# Designing a minibinder for 6-carboxy-5,6,7,8-tetrahydropterin synthase

The target is the enzyme 6-carboxy-5,6,7,8-tetrahydropterin synthase from Alphaproteobacteria. The site spans strands, loops and short helices, and faces a 65-residue minibinder.

Target sequence: MFEICFTRRYSMSHRLYSLKDSRCFVPHGHNEFVKVYLSRPENDALDGDTNMMAPFDTLKKTWHQWVDNHLDHSLHLSDKDPLIGFFRDNEPENLAHLLVTPGDPTTEALAACLFAKINAFLNDLGLGIVCRRLEIEETPTNTVIFHGDPDKALCTDSYPGPARPWWKRADMSINDLA

Starting binder: MSEAEKYPLTANPNLMEKLLEFTLKEAEENGADPEDIEYARQALKEHQEAKAEYIKEFGPNGPLM

The structures and binding effects described here may be plausible, but all are computed and none is measured. Each candidate adds one mutation to the current lead, which is initially the starting binder.

## Helix 1 and the loop before it

Judging the Leu15Tyr candidate, does binding to the target drop?

Prediction: Yes, it drops. In helix 1, the binder's Leu15 rests against target Phe87, Asn94 and His97. The larger tyrosine may not fit, but this candidate cannot be placed reliably on the target, so no contacts confirm that explanation.

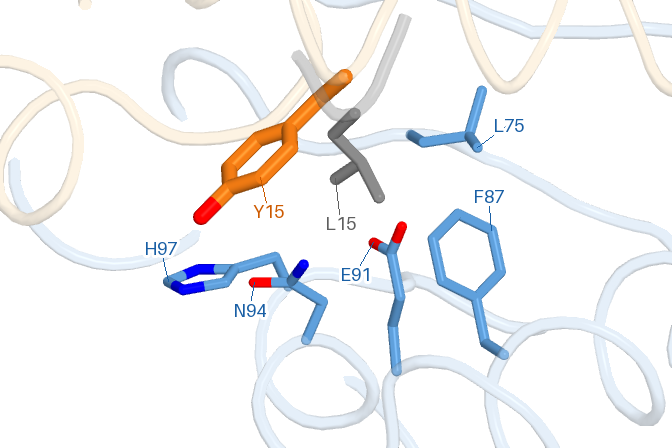
Leu15Tyr, with the old side chain in gray, the new one in orange, and target residues including Phe87, Asn94 and His97 in blue. Throughout, dashed lines are the polar contacts of just the one model drawn; the description keeps to bonds found in a majority of the models.

Does the Ala27Leu candidate bind the target more tightly than the current lead?

Prediction: Yes, it is expected to bind more tightly. Ala27, in binder helix 1, has no lasting contact with the target, whereas leucine reaches target Phe25. Covering that aromatic ring with a nonpolar side chain probably accounts for the gain. The mutation is kept.

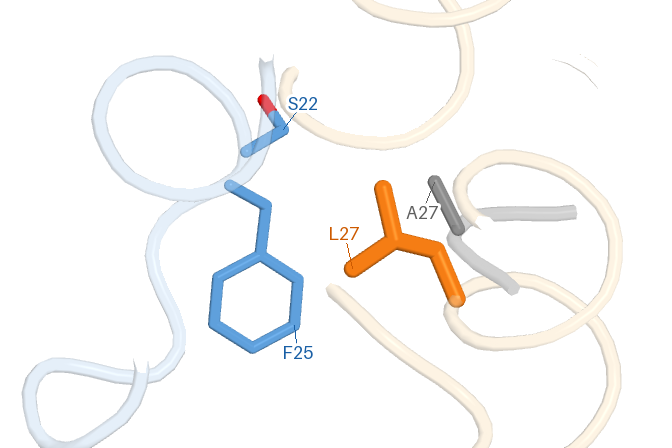
Ala27Leu beside target Ser22 and Phe25.

What happens to binding with Thr10Ile?

Prediction: It likely goes down. The binder's loop residue Thr10 lies against target Ser13 and hydrogen-bonds to it. Isoleucine is similarly branched but has no hydroxyl, and it only grazes target His73, suggesting that the polar bond helps seat the loop.

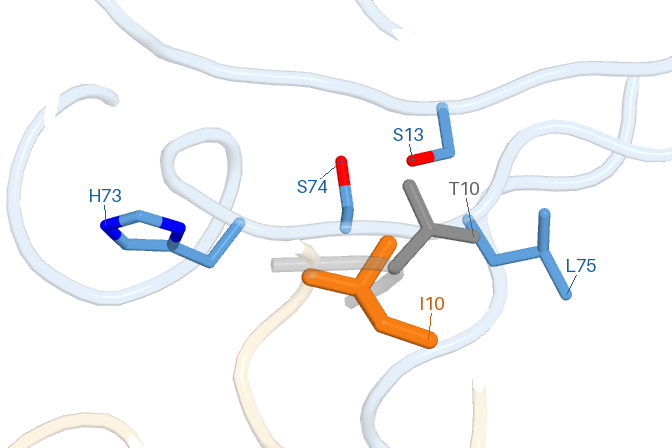
Thr10Ile near target Ser13 and His73, with the old binder overlaid on the new pose.

## Helix 2 and the target's strands

Is Asp36Ile an upgrade?

Prediction: Yes, an upgrade. Asp36, in binder helix 2, hydrogen-bonds to target Ser22 but puts its negative charge near target Asp21. Isoleucine gives up the hydrogen bonding and lies against target Ser22 and Arg23. Relief from repulsion, along with the new packing, seems to outweigh the loss. This candidate becomes the current lead.

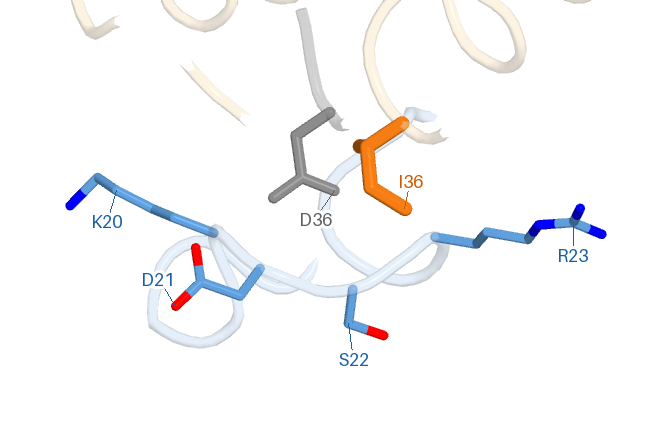
Asp36Ile alongside target Asp21, Ser22 and Arg23.

Does binding drop in the Thr10Glu candidate?

Prediction: Yes, it drops. In the current lead, Thr10 hydrogen-bonds to target Ser13 and the backbone of Met12, while touching Ser11, Gly29 and His30. Glutamate retains the last two contacts and makes a backbone hydrogen bond to target His73, but loses both bonds to the strand. It is probably too long to replace threonine there.

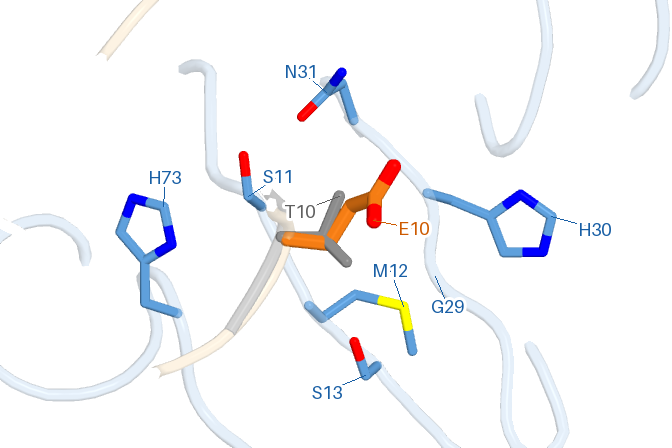
Thr10Glu among target Met12, Ser13, Gly29, His30 and His73.

## The face of helix 1

Compared with the current lead, does Thr23Leu bind more tightly?

Prediction: No, modelled binding is far weaker. The binder's Thr23 hydrogen-bonds to target Arg15 and sits against Phe25 and Pro27. Leucine keeps the packing and adds target Val26, but cannot form the bond. Binder Glu26 also loses its salt bridge to Arg15, and binder Met16 parts from target Ser13 and His28, so threonine may help position the whole helix.

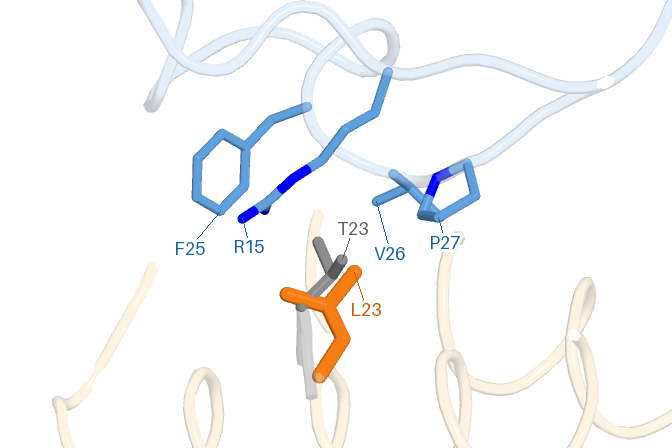
Thr23Leu with target Arg15, Phe25, Val26 and Pro27.

How does binding respond to Lys18Gln?

Prediction: It likely goes down. The binder's Lys18 lies along target Glu91 and forms a salt bridge with it. Glutamine still hydrogen-bonds to Glu91, but a neutral amide appears to be a poorer partner for the carboxylate than a positive charge.

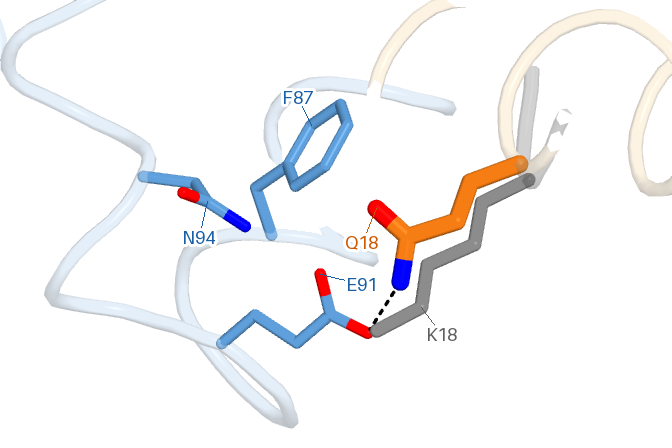
Lys18Gln near target Phe87, Glu91 and Asn94.

Does Thr23Trp count as an upgrade?

Prediction: No, a large downgrade. Tryptophan covers target Phe25, Val26 and Pro27 but lacks threonine's bond to Arg15. Farther away, binder Leu9, Thr10 and Met16 lose contacts with target His73, Ser11 and Ser13, respectively. The bulky ring may compound the missing bond by shifting the binder.

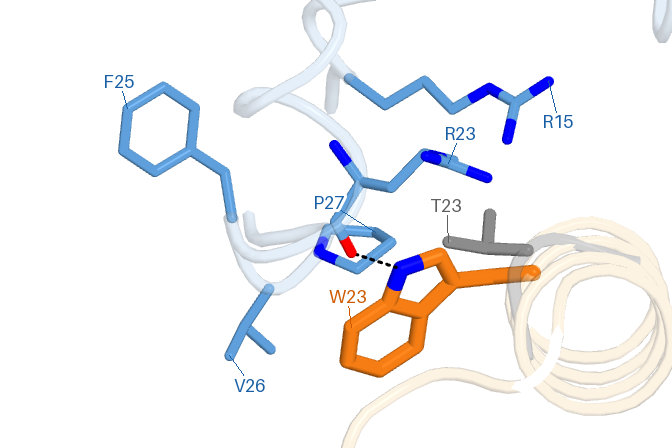
Thr23Trp beside target Arg15, Phe25, Val26 and Pro27.

Taking Leu27Tyr, does binding to the target fall?

Prediction: Yes, it falls. The binder's Leu27 touches only target Phe25, while tyrosine also reaches Val26 and hydrogen-bonds to the backbone of target Lys20 and Ser22. These added contacts do not explain the result. One possibility is that they fail to repay the cost of removing water from the hydroxyl.

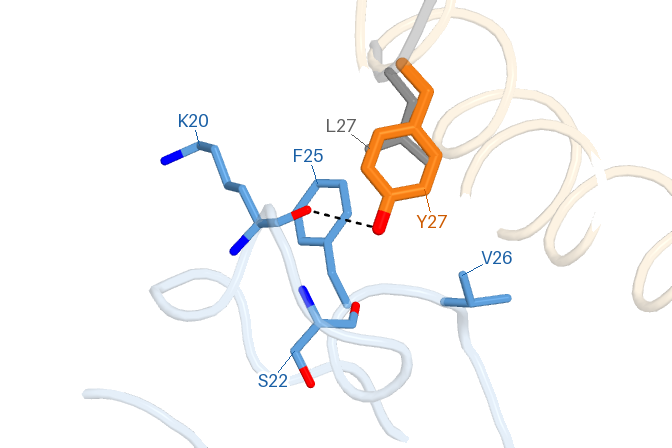
Leu27Tyr with target Lys20, Ser22, Phe25 and Val26.

## The N-terminal loop and its adjoining helix

Does the Glu3Leu candidate hold the target more tightly than the current lead?

Prediction: No, binding is expected to be weaker. Glu3, near the binder's N terminus, just brushes target Asp72 and His73, and leucine finds no stable partner. Such faint contacts leave the decline unexplained, though a solvent-exposed position generally suits a polar residue.

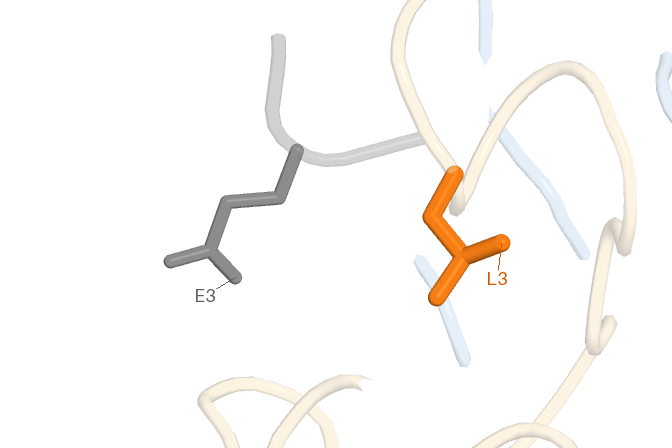
Glu3Leu, with the old binder overlaid on the new pose and no target residue near enough to draw.

What happens to binding in the Glu26Asp candidate?

Prediction: It likely stays put. Glu26, in binder helix 1, forms a salt bridge with target Arg15 and leans on Phe25. The shorter aspartate loses the bridge and hardly reaches the ring, which suggests that these contacts contribute little overall. The current lead keeps glutamate.

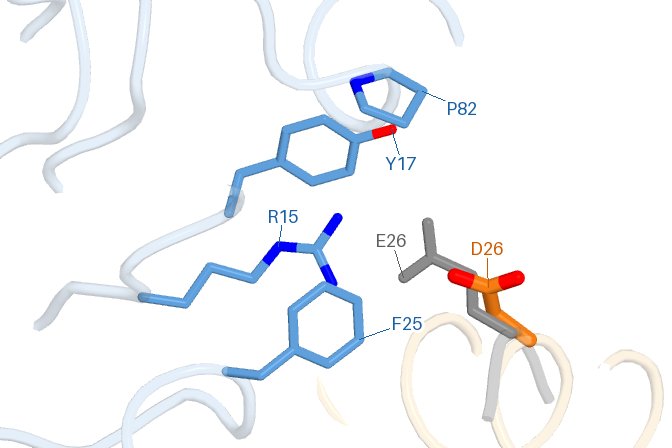
Glu26Asp near target Arg15 and Phe25.

Is Leu15Val an upgrade on the current lead?

Prediction: Yes, an upgrade. Valine meets the same target residues as leucine: Leu75, Phe87, Asn94 and His97. In addition, binder Ala11 and Met16 now reach target Leu75, and binder Lys18 reaches Phe87. A smaller side chain may let the helix settle closer, consistent with tyrosine's poorer showing here. The mutation is carried forward.

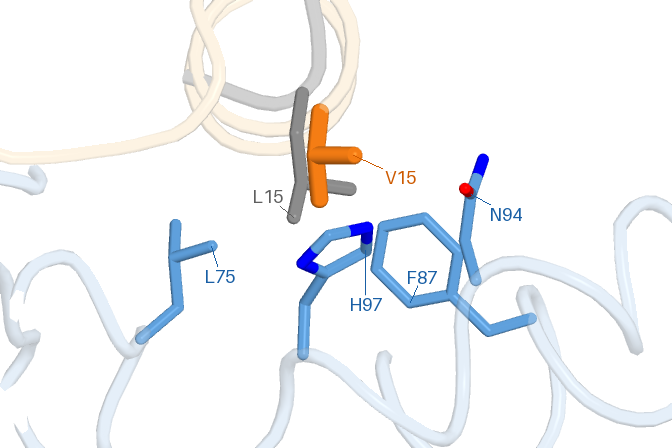
Leu15Val among target Leu75, Phe87, Asn94 and His97.

With Leu9Arg in place, does binding drop?

Prediction: Yes, it drops sharply. The binder's Leu9 makes a backbone hydrogen bond to target His73, whereas arginine only skims target Ser13 and Gly29. Binder Thr10 takes over the bond to His73, and binder Met16 leaves target Leu75. The swap suggests that the loop slips into a less favorable position.

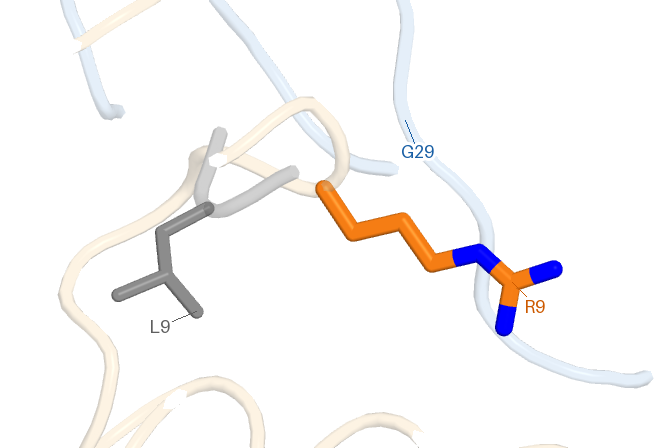
Leu9Arg beside target Gly29.

Is binding tighter with Thr23Val than in the current lead?

Prediction: No, computed binding is much weaker. Valine touches target Phe25, Pro27 and Leu83, but threonine's bond to Arg15 and contact with Val26 are gone. Binder Ala11 and Met16 lose packing too. Because valine nearly matches threonine in shape, this is the clearest sign that the hydroxyl matters.

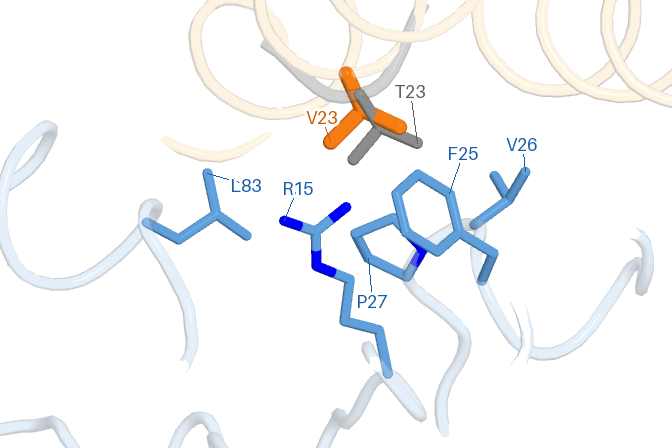
Thr23Val with target Arg15, Phe25, Pro27 and Leu83.

What does Ala11Lys do to binding?

Prediction: It likely goes down steeply. The binder's loop residue Ala11 rests on target Leu75. Lysine instead meets target His97 and forms a backbone-to-backbone hydrogen bond with His73. Next door, binder Thr10 loses its contact with target Ser11 and its bonds to Met12 and Ser13, probably the costly side of the exchange.

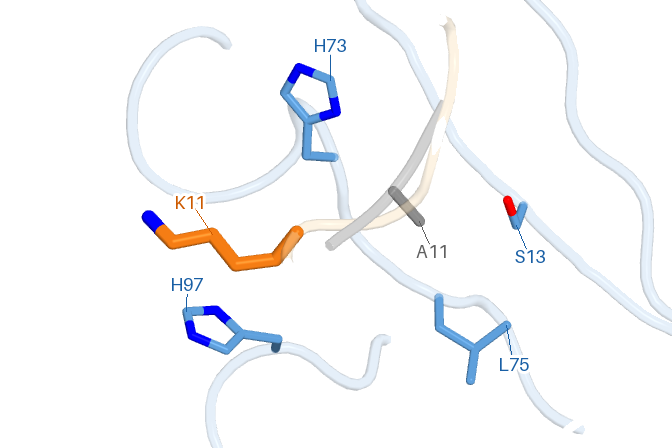
Ala11Lys near target Ser13, His73, Leu75 and His97.

Would Leu19Ala be an upgrade?

Prediction: Yes, an upgrade. Leu19, in binder helix 1, contacts target Pro27, Leu75, Leu83 and Phe87. Alanine keeps only Leu83, and binder Ala11 and Met16 also lose Leu75. However, binder Thr10 gains backbone hydrogen bonds with target Met12 and Ser13. Removing bulk may let the loop lie better along that strand, although the local contacts alone do not explain the gain. This candidate becomes the current lead.

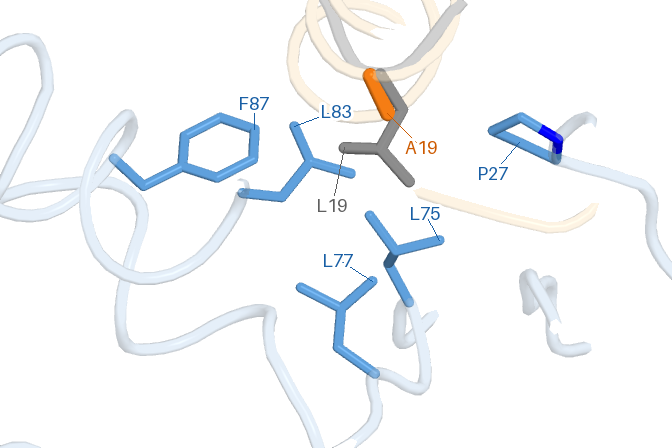
Leu19Ala among target Pro27, Leu75, Leu83 and Phe87.

Judging Ala11Ser, does binding drop?

Prediction: No, it holds steady. The binder's Ala11 now makes only glancing contact with target Ser13, His73 and Ser74. Serine adds a hydrogen bond to Ser13, while binder Thr10 loses its backbone bonds to that same residue. The changes plausibly cancel, and alanine stays.

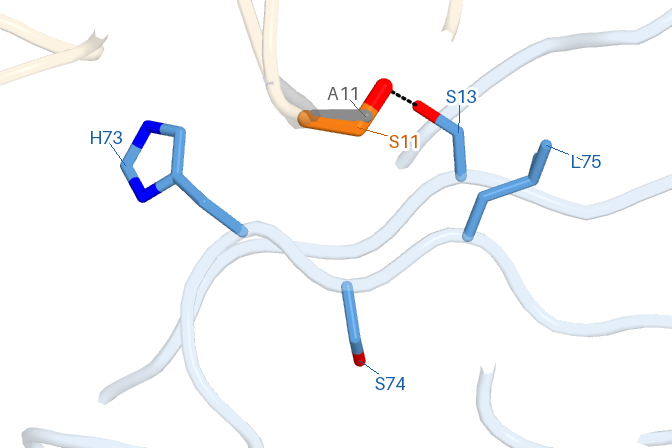
Ala11Ser beside target Ser13, His73 and Ser74.

Does the Ala11Arg candidate bind more tightly than the current lead?

Prediction: No, modelled binding is weaker. Where alanine scarcely meets the target, arginine hydrogen-bonds to the backbone of target Asp68, Asn69 and Asp72, pairs its own backbone with His73 and touches His97. Binder Asn12 also gains a bond to target Asn94. Yet binder Thr10 loses its contact with target Ser11 and its backbone pairing with Met12 and Ser13. As with lysine, a long side chain seems to draw the loop off the strand.

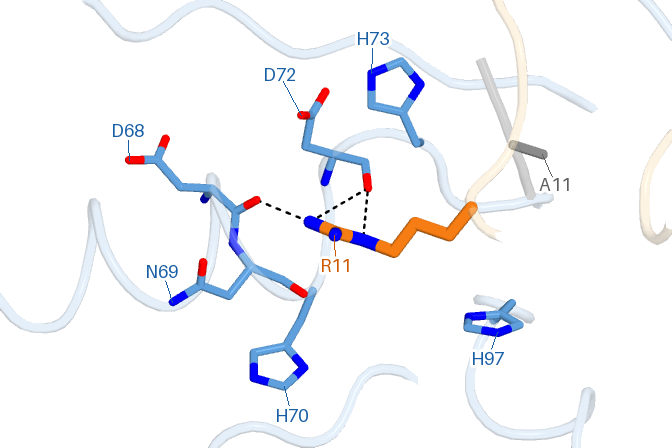
Ala11Arg near target Asp68, Asn69, Asp72 and His73, with the old binder overlaid on the new pose.

## The whole interface

The best design combines Ala27Leu, Asp36Ile, Leu15Val and Leu19Ala. It is predicted to bind far better than the starting binder, and its interface is modelled with confidence.

Final binder: MSEAEKYPLTANPNVMEKALEFTLKELEENGADPEIIEYARQALKEHQEAKAEYIKEFGPNGPLM

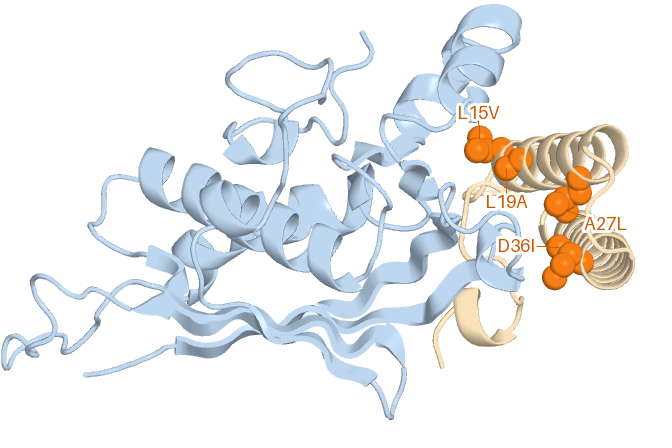
The final complex, with the target in pale blue, the binder in pale orange and the side chains that differ from the start as orange spheres.

What does this target want from a binder?

The predictions favor threonine at two polar anchors: binder position 10 against the target strand from Ser11 to Ser13, and position 23 against target Arg15. They also favor a positive charge at binder position 18, opposite target Glu91, while either acidic residue serves at position 26.

The preferred nonpolar residues vary in size along the binder: compact valine at 15 and alanine at 19, facing the target patch around Leu75, Leu83 and Phe87, and leucine at 27 to reach target Phe25. At binder position 36, near target Asp21, isoleucine is preferred to a negative charge. The binder's loop does best with Glu3, Leu9 and a small residue at 11.

The predictions argue against removing either anchor's hydroxyl, placing tyrosine at binder position 15 or 27, or putting long, positively charged side chains at 9 or 11. New contacts appear to be a poor trade when they dislodge an anchor.